# Fitting a minibinder to a Phd/YefM antitoxin

How does a small protein cover a stretch of oily leucines when acidic and basic side chains lie all around them? That is the problem posed by this largely helical site on a Phd/YefM family antitoxin, from a type II toxin-antitoxin system of Idiomarinaceae.

Target sequence: MQIKTISYIKQNAASLDVEEPIVVTQGGNPVYRIESEASARQRDEAIATLKLMNLAERDIRNQNLLSLSEAKERLERELSTKKFEL

Starting binder, 71 residues with three helices at the interface: MSEEEERKEVIELLEKALKVFKKKIEELPPEKKKIYENYFNAVLRLIERAGSVEALINILLIIIDLIKELS

Backbone model:
């Protein structure tokens, strides 16, 4: 983790090294964080993976283990534009 | 049904579900769109790494849940 003033960022914006994230300070207070696009995408992907794991765990806890035929029926229901319940 | 036949049917259902999910994502406001695009990309990686028909069925269920959230 790097710490840089907002003045440093203004002077060096075209050449920032973001292999480690930068915490930007203004008046001694942290106000922004700068990171590489690759790092941001990796974090976003990890969050998405955790969401998917939670959905899978919820389905198991609610005893929604499905056969192929049951999964097919559920998908067909969700694809209906009228959304008939039951 | 043989495992090969079941696998082919699941893949067809996955393709259909992914198409619907992507269409619903395109209709979202920008802030939600980015979040659900990440979910879409993560689902694609799970499909690529799935080692069994059972895993593919579980992924299909996840996509159905995501479509339901956006409905």

All structures and binding outcomes here are computational predictions, with no laboratory measurement behind them. Substitutions always refer to the binder, and each variant is made from, and compared with, the best design so far.

## The leucine face and its charged rim

What happens with L13F, R45Q and E69R? Binder Leu13 rests on target Lys72 and Leu75, while binder Arg45 and Glu69 form salt bridges with target Glu45 and Lys51, respectively.

Result: Predicted affinity falls, and the complex cannot be modelled with confidence. Removing the charge pairs may be responsible, though the bulkier phenylalanine could also contribute.

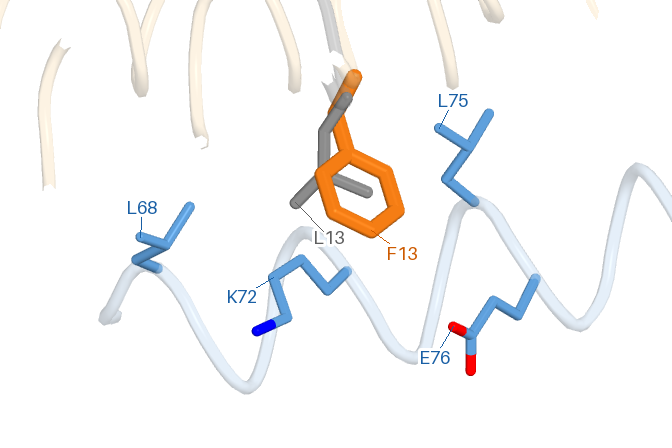
L13F near target Leu68, Lys72 and Leu75, with the old side chain gray, the new one orange and target residues blue. Each close-up shows one of several predicted models, with close polar atoms joined by dashes; the text follows the consensus of the predictions, so the two can differ.

How do V10I and L66F fare? Binder Val10 touches target Leu68, and binder Leu66 touches target Leu55.

Result: Predicted affinity is essentially unchanged, so the starting design stays. Ile10 keeps the same partner, and Phe66 shifts to target Leu52, apparently trading one hydrophobic contact for another.

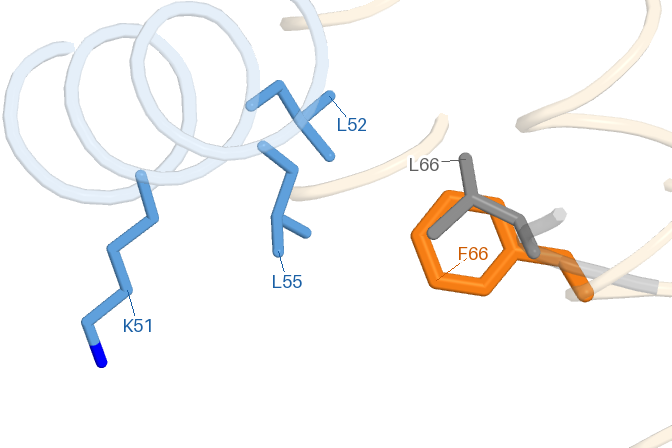
L66F beside target Lys51, Leu52 and Leu55.

What about L13T, L66I and E69K? These replace the binder leucines lying on target Lys72, Leu75 and Leu55, and the glutamate paired with target Lys51.

Result: The variant is inferior by the score and has no reliable placement on the target. Lysine at 69 could repel target Lys51, and threonine and isoleucine, which branch close to the backbone, may suit these helices less well than leucine.

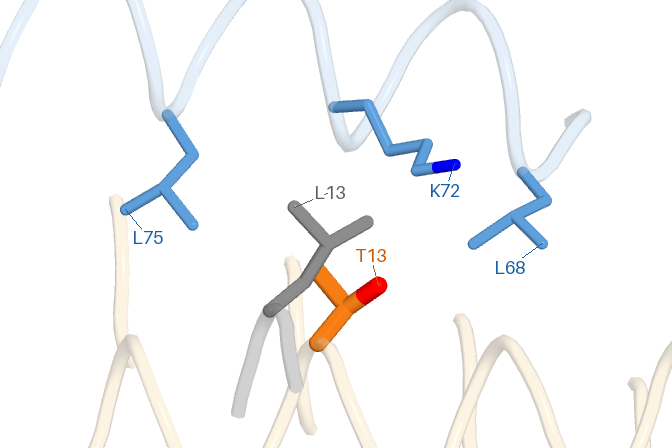
L13T with target Leu68, Lys72 and Leu75.

What follows from E9K, L61I and E69R? Binder Glu9 touches target Leu68 and pairs with Lys72, binder Leu61 meets target Leu66 and Arg74, and binder Glu69 pairs with target Lys51.

Result: Predicted affinity decreases, again without a trustworthy pose. Every variant with a positive residue at 69 behaves this way, which suggests that target Lys51 prefers an acidic partner, although the substitution is never tested alone.

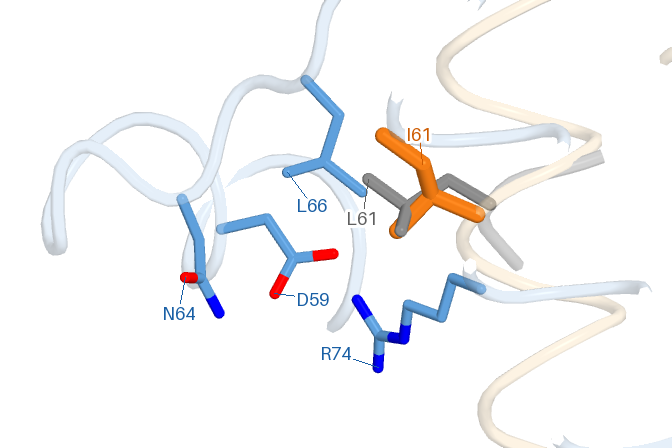
L61I near target Asp59, Leu66 and Arg74.

## Around target Leu68 and Asp44

What do V10A, A42P and I57V do together? Binder Val10 and Ile57 both contact target Leu68, while binder Ala42 only grazes target Ala48, Thr49 and Leu52.

Result: Predicted affinity rises sharply, and this becomes the best design so far. Val57 stays against target Leu68, and Ala10 hardly reaches it. Pro42 sits on target Glu45 and Thr49, while binder Asn38 meets target Asp44 and binder Asn41 hydrogen-bonds to target Glu45. Smaller side chains near Leu68 may let the binder settle differently, or proline may reshape helix 2. Their effects cannot be separated.

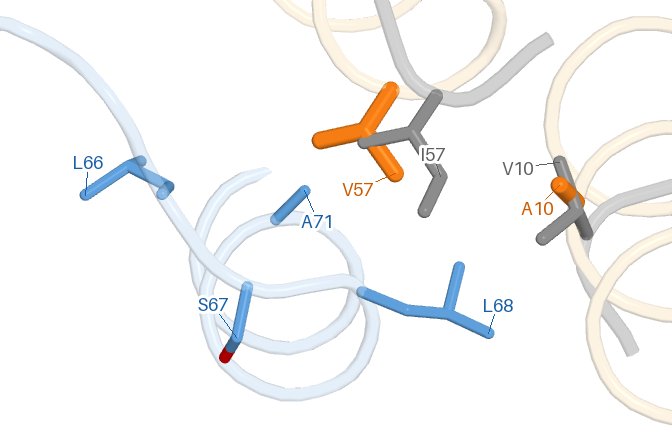
I57V and V10A around target Leu66, Leu68 and Ala71.

How does the binder respond to A17M and N38K? Its Ala17 lies against target Leu75, and its Asn38 against target Asp44.

Result: The variant is predicted to bind far more weakly, and no dependable pose emerges. Methionine may crowd a space that fits alanine, but the lysine could share the blame.

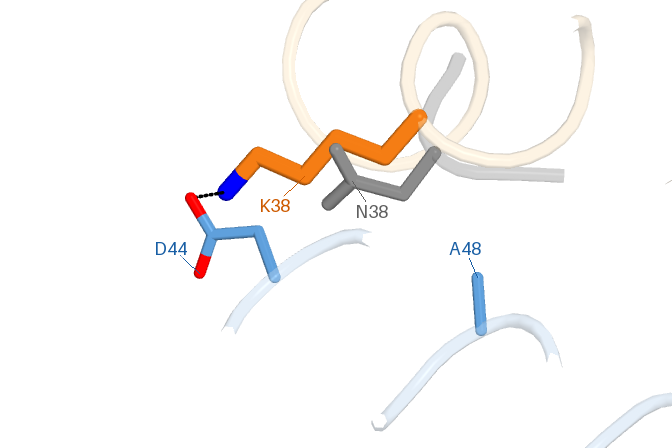
N38K near target Asp44 and Ala48.

## The Leu55 patch and the flanking helices

What comes of V20M and I62Y? Binder Val20 contacts target Leu79, and binder Ile62 covers target Leu55 and Ala56.

Result: Predicted affinity decreases. Met20 adds a contact with target Glu78, while Tyr62 touches target Leu52 and Leu55 but leaves Ala56. The ring may fit this patch less closely than an aliphatic chain.

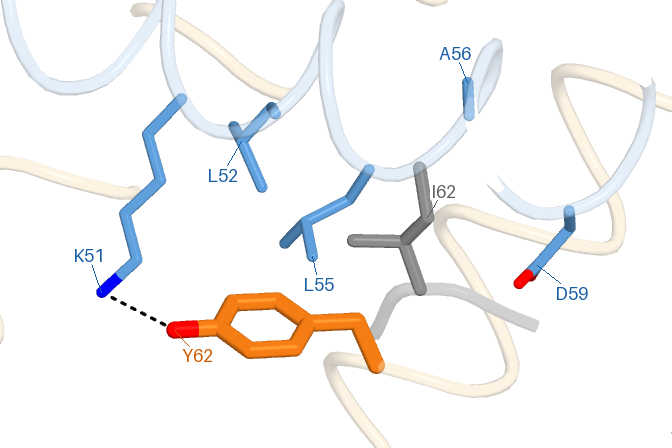
I62Y among target Leu52, Leu55, Ala56 and Asp59.

And I62F with K68Y? Binder Ile62 again starts on target Leu55 and Ala56, and binder Lys68 lies along target Glu78.

Result: The variant is far inferior by the score. Phe62 also exchanges target Ala56 for Leu52, so tyrosine's hydroxyl is unlikely to be the whole problem at 62. Tyr68 still touches target Glu78 but lacks a complementary charge, which may add to the loss.

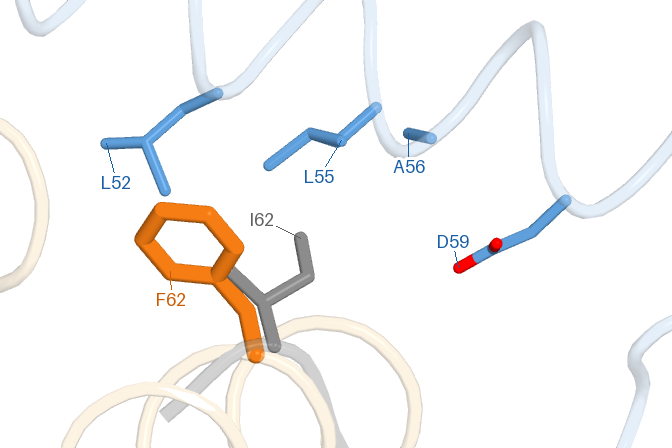
I62F with target Leu52, Leu55, Ala56 and Asp59.

What is the effect of E6D, K16E and N38R? Binder Glu6 touches target Leu68, binder Lys16 brushes target Leu79, and binder Asn38 meets target Asp44.

Result: Predicted affinity falls. Asp6 and Glu16 keep much the same contacts. Arg38 forms a salt bridge with target Asp44 and touches Glu45, but also approaches target Arg41, whose like charge may cancel the benefit.

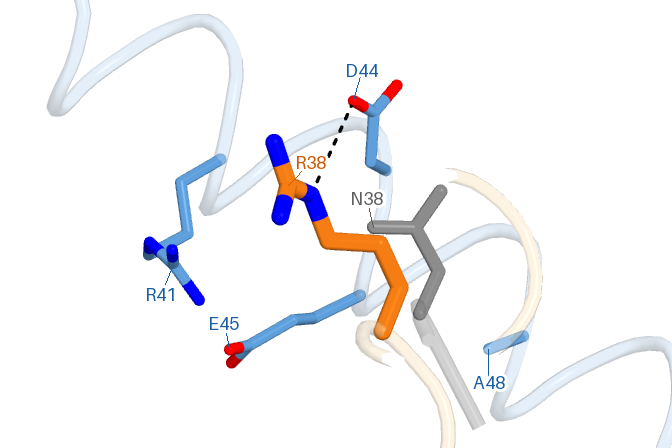
N38R among target Arg41, Asp44 and Glu45.

## The target's tail and the charges near Asp59

Where do E12R and I67L lead? Binder Glu12 has no lasting target contact, and binder Ile67 only skims target Glu78.

Result: The variant is predicted to bind more tightly and becomes the best design so far. Arg12 makes no lasting contact either, and Leu67 lightly touches target Leu75, Glu78, Leu79 and Phe84. Elsewhere, binder Val20 and Lys24 now meet target Phe84, and binder Asp65 rests on target Leu55. The pair may help draw the target's tail against the binder.

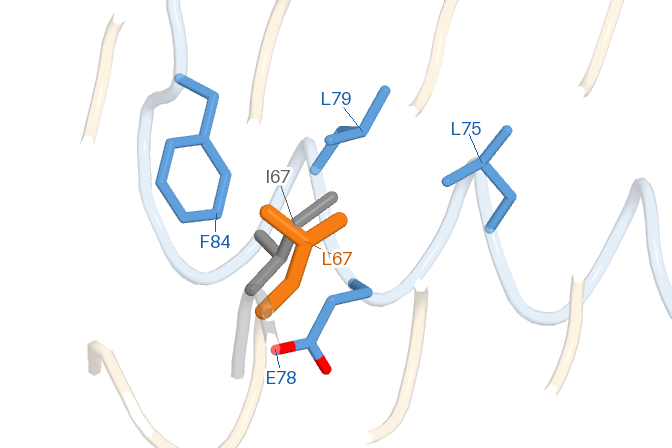
I67L near target Leu75, Glu78, Leu79 and Phe84.

What changes with E9D and L61E? Binder Glu9 touches target Leu68 and pairs with Lys72, while binder Leu61 rests on target Leu66.

Result: Predicted affinity decreases. The shorter Asp9 loses the salt bridge. Glu61 still touches target Leu66 and hydrogen-bonds to its backbone, but brings negative charge close to target Asp59. Binder Val20 and Lys24 also leave target Phe84. Any of these changes could matter.

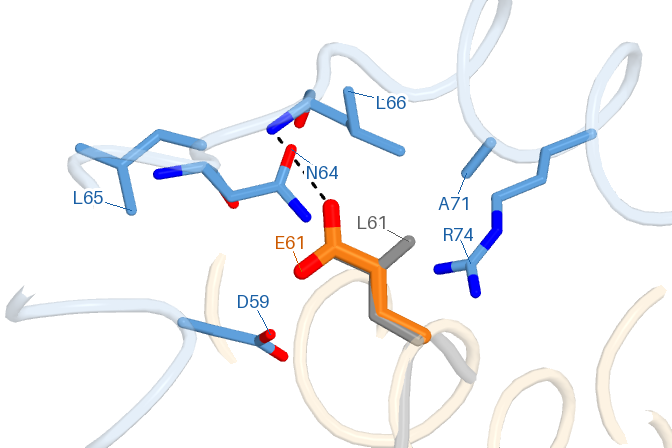
L61E near target Asp59, Leu66 and Arg74.

How do V20A, N38A and D65K compare? Binder Val20 covers target Leu79 and Phe84, and binder Asn38 meets target Asp44. Binder Asp65 touches target Leu55 and pairs with Arg58, but sits near the like-charged Asp59.

Result: This variant is inferior by the score. Lys65 pairs with target Asp59 instead, and Ala38 touches target Asp44 and Glu45. Ala20 hardly reaches target Leu79, and both it and binder Lys24 lose Phe84. The thinner hydrophobic cover plausibly costs more than the new charge pair returns.

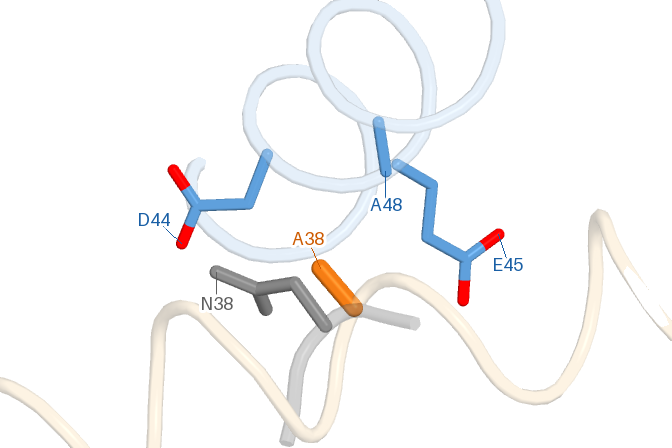
N38A beside target Asp44, Glu45 and Ala48.

What about E6Q, L46A and D65Y? Binder Glu6 lies on target Leu68, binder Leu46 on target Leu52, and binder Asp65 by target Leu55, Arg58 and Asp59.

Result: The variant is predicted to bind more weakly. Gln6 keeps its contact, but Ala46 no longer reaches the target. Tyr65 retains only target Leu55, and binder Glu69 loses its salt bridge with target Lys51. Lost packing and lost charge pairs are both possible causes.

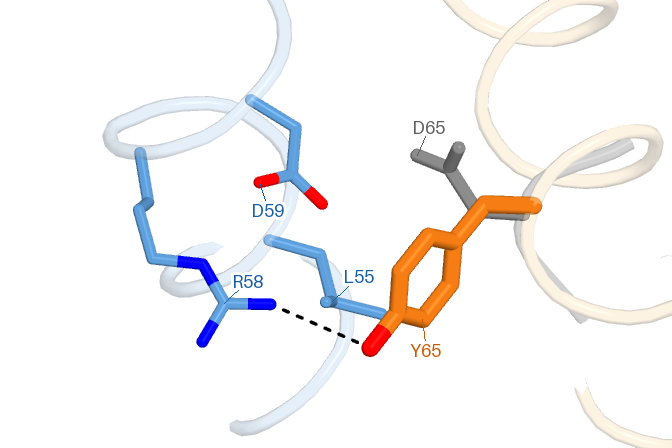
D65Y with target Leu55, Arg58 and Asp59.

## The ends of the site and its middle

What do K23H and N38H bring? Binder Lys23 forms a salt bridge with target Glu85, and binder Asn38 touches target Asp44.

Result: Predicted affinity holds about level, and the variant is not kept. His23 loses steady contact with the target, while His38 hydrogen-bonds to target Asp44. The changes may offset each other, or neither may matter much.

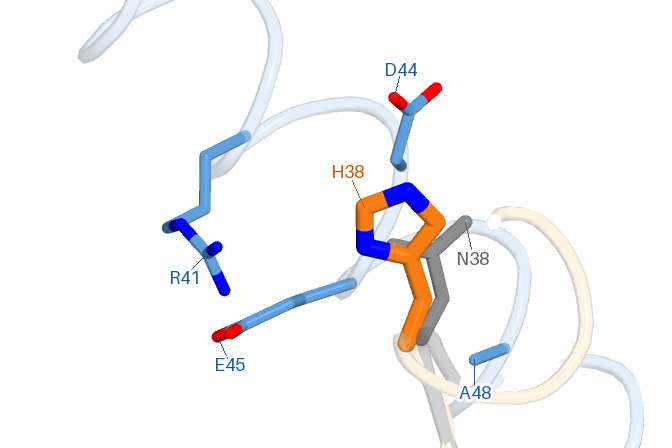
N38H near target Arg41, Asp44 and Glu45.

How do K16Y and L67K turn out? Binder Lys16 now lies against target Leu86, and binder Leu67 lightly touches target Leu75, Glu78, Leu79 and Phe84.

Result: Predicted affinity falls. Tyr16 moves to target Leu75, while Lys67 touches target Leu79 and hydrogen-bonds to the backbone of Glu78. Binder Val20 and Lys24 lose target Phe84, suggesting that a looser hold on the tail outweighs the new bond.

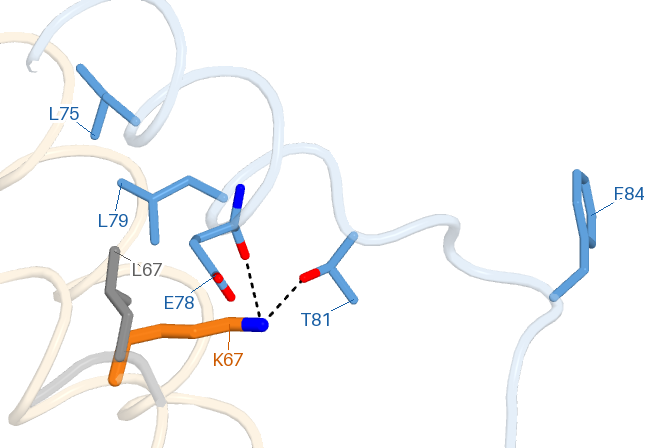
L67K among target Leu75, Glu78, Leu79 and Phe84.

What happens with K24L and I62L? Binder Lys24 contacts target Phe84, and binder Ile62 covers target Leu55 and Ala56.

Result: Predicted affinity increases, and both substitutions are kept. Leu24 touches target Lys82 and Phe84. Leu62 reaches target Leu52 while retaining Leu55 and Ala56, which neither aromatic residue manages. Binder Leu13, Lys16 and Lys23 gain contacts with the target's tail, though binder Leu46 leaves target Leu52. Better hydrophobic fit at either position may explain the gain.

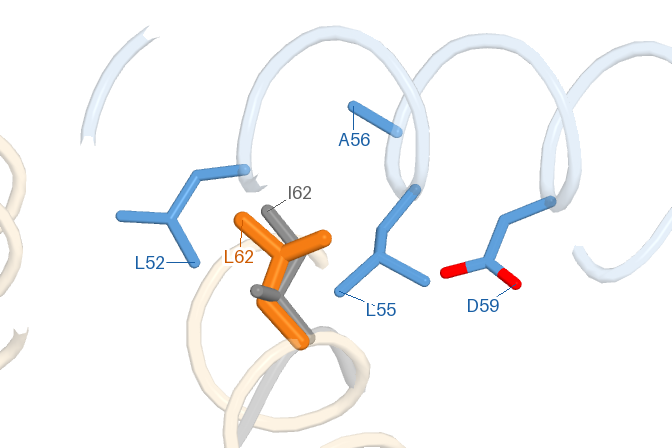
I62L against target Leu52, Leu55 and Ala56.

## What this target wants from a binder

The best design overall carries V10A, E12R, K24L, A42P, I57V, I62L and I67L. It is far superior to the start by the score, and its interface is modelled with confidence.

Final sequence: MSEEEERKEAIRLLEKALKVFKKLIEELPPEKKKIYENYFNPVLRLIERAGSVEALVNILLLIIDLLKELS

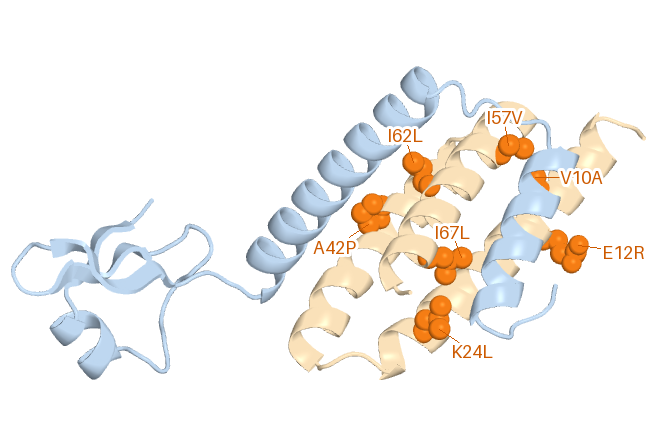
The final complex, with the target pale blue, the binder pale orange and the side chains that differ from the start as orange spheres.

Because substitutions come in groups, the preferences at single positions are inferences. The predictions favor aliphatic side chains of modest size along the target's leucines. Binder Leu62 and Val43 cover target Leu52, with Leu62 extending to Leu55 and Ala56. Binder Leu13 and Ala17 meet target Leu75, while binder Val57 and Leu61 meet target Leu68 and Leu66, respectively. Binder Val20 and Leu24 hold target Phe84, with binder Leu67 nearby.

At the rim, the predictions favor binder Glu9 opposite target Lys72, and binder Asn41, Pro42 and Arg45 around target Glu45. Neutral asparagine or histidine appears acceptable at binder position 38. The acids at 65 and 69 seem worth keeping, although their salt bridges are absent from the final model.

The predictions disfavor variants with an aromatic ring at binder position 62, methionine at 17, alanine or methionine at 20, an acid at 61, or positive charge at 9, 38, 67 or 69. They also count against gaining a salt bridge or hydrogen bond at the expense of packing on the target's tail.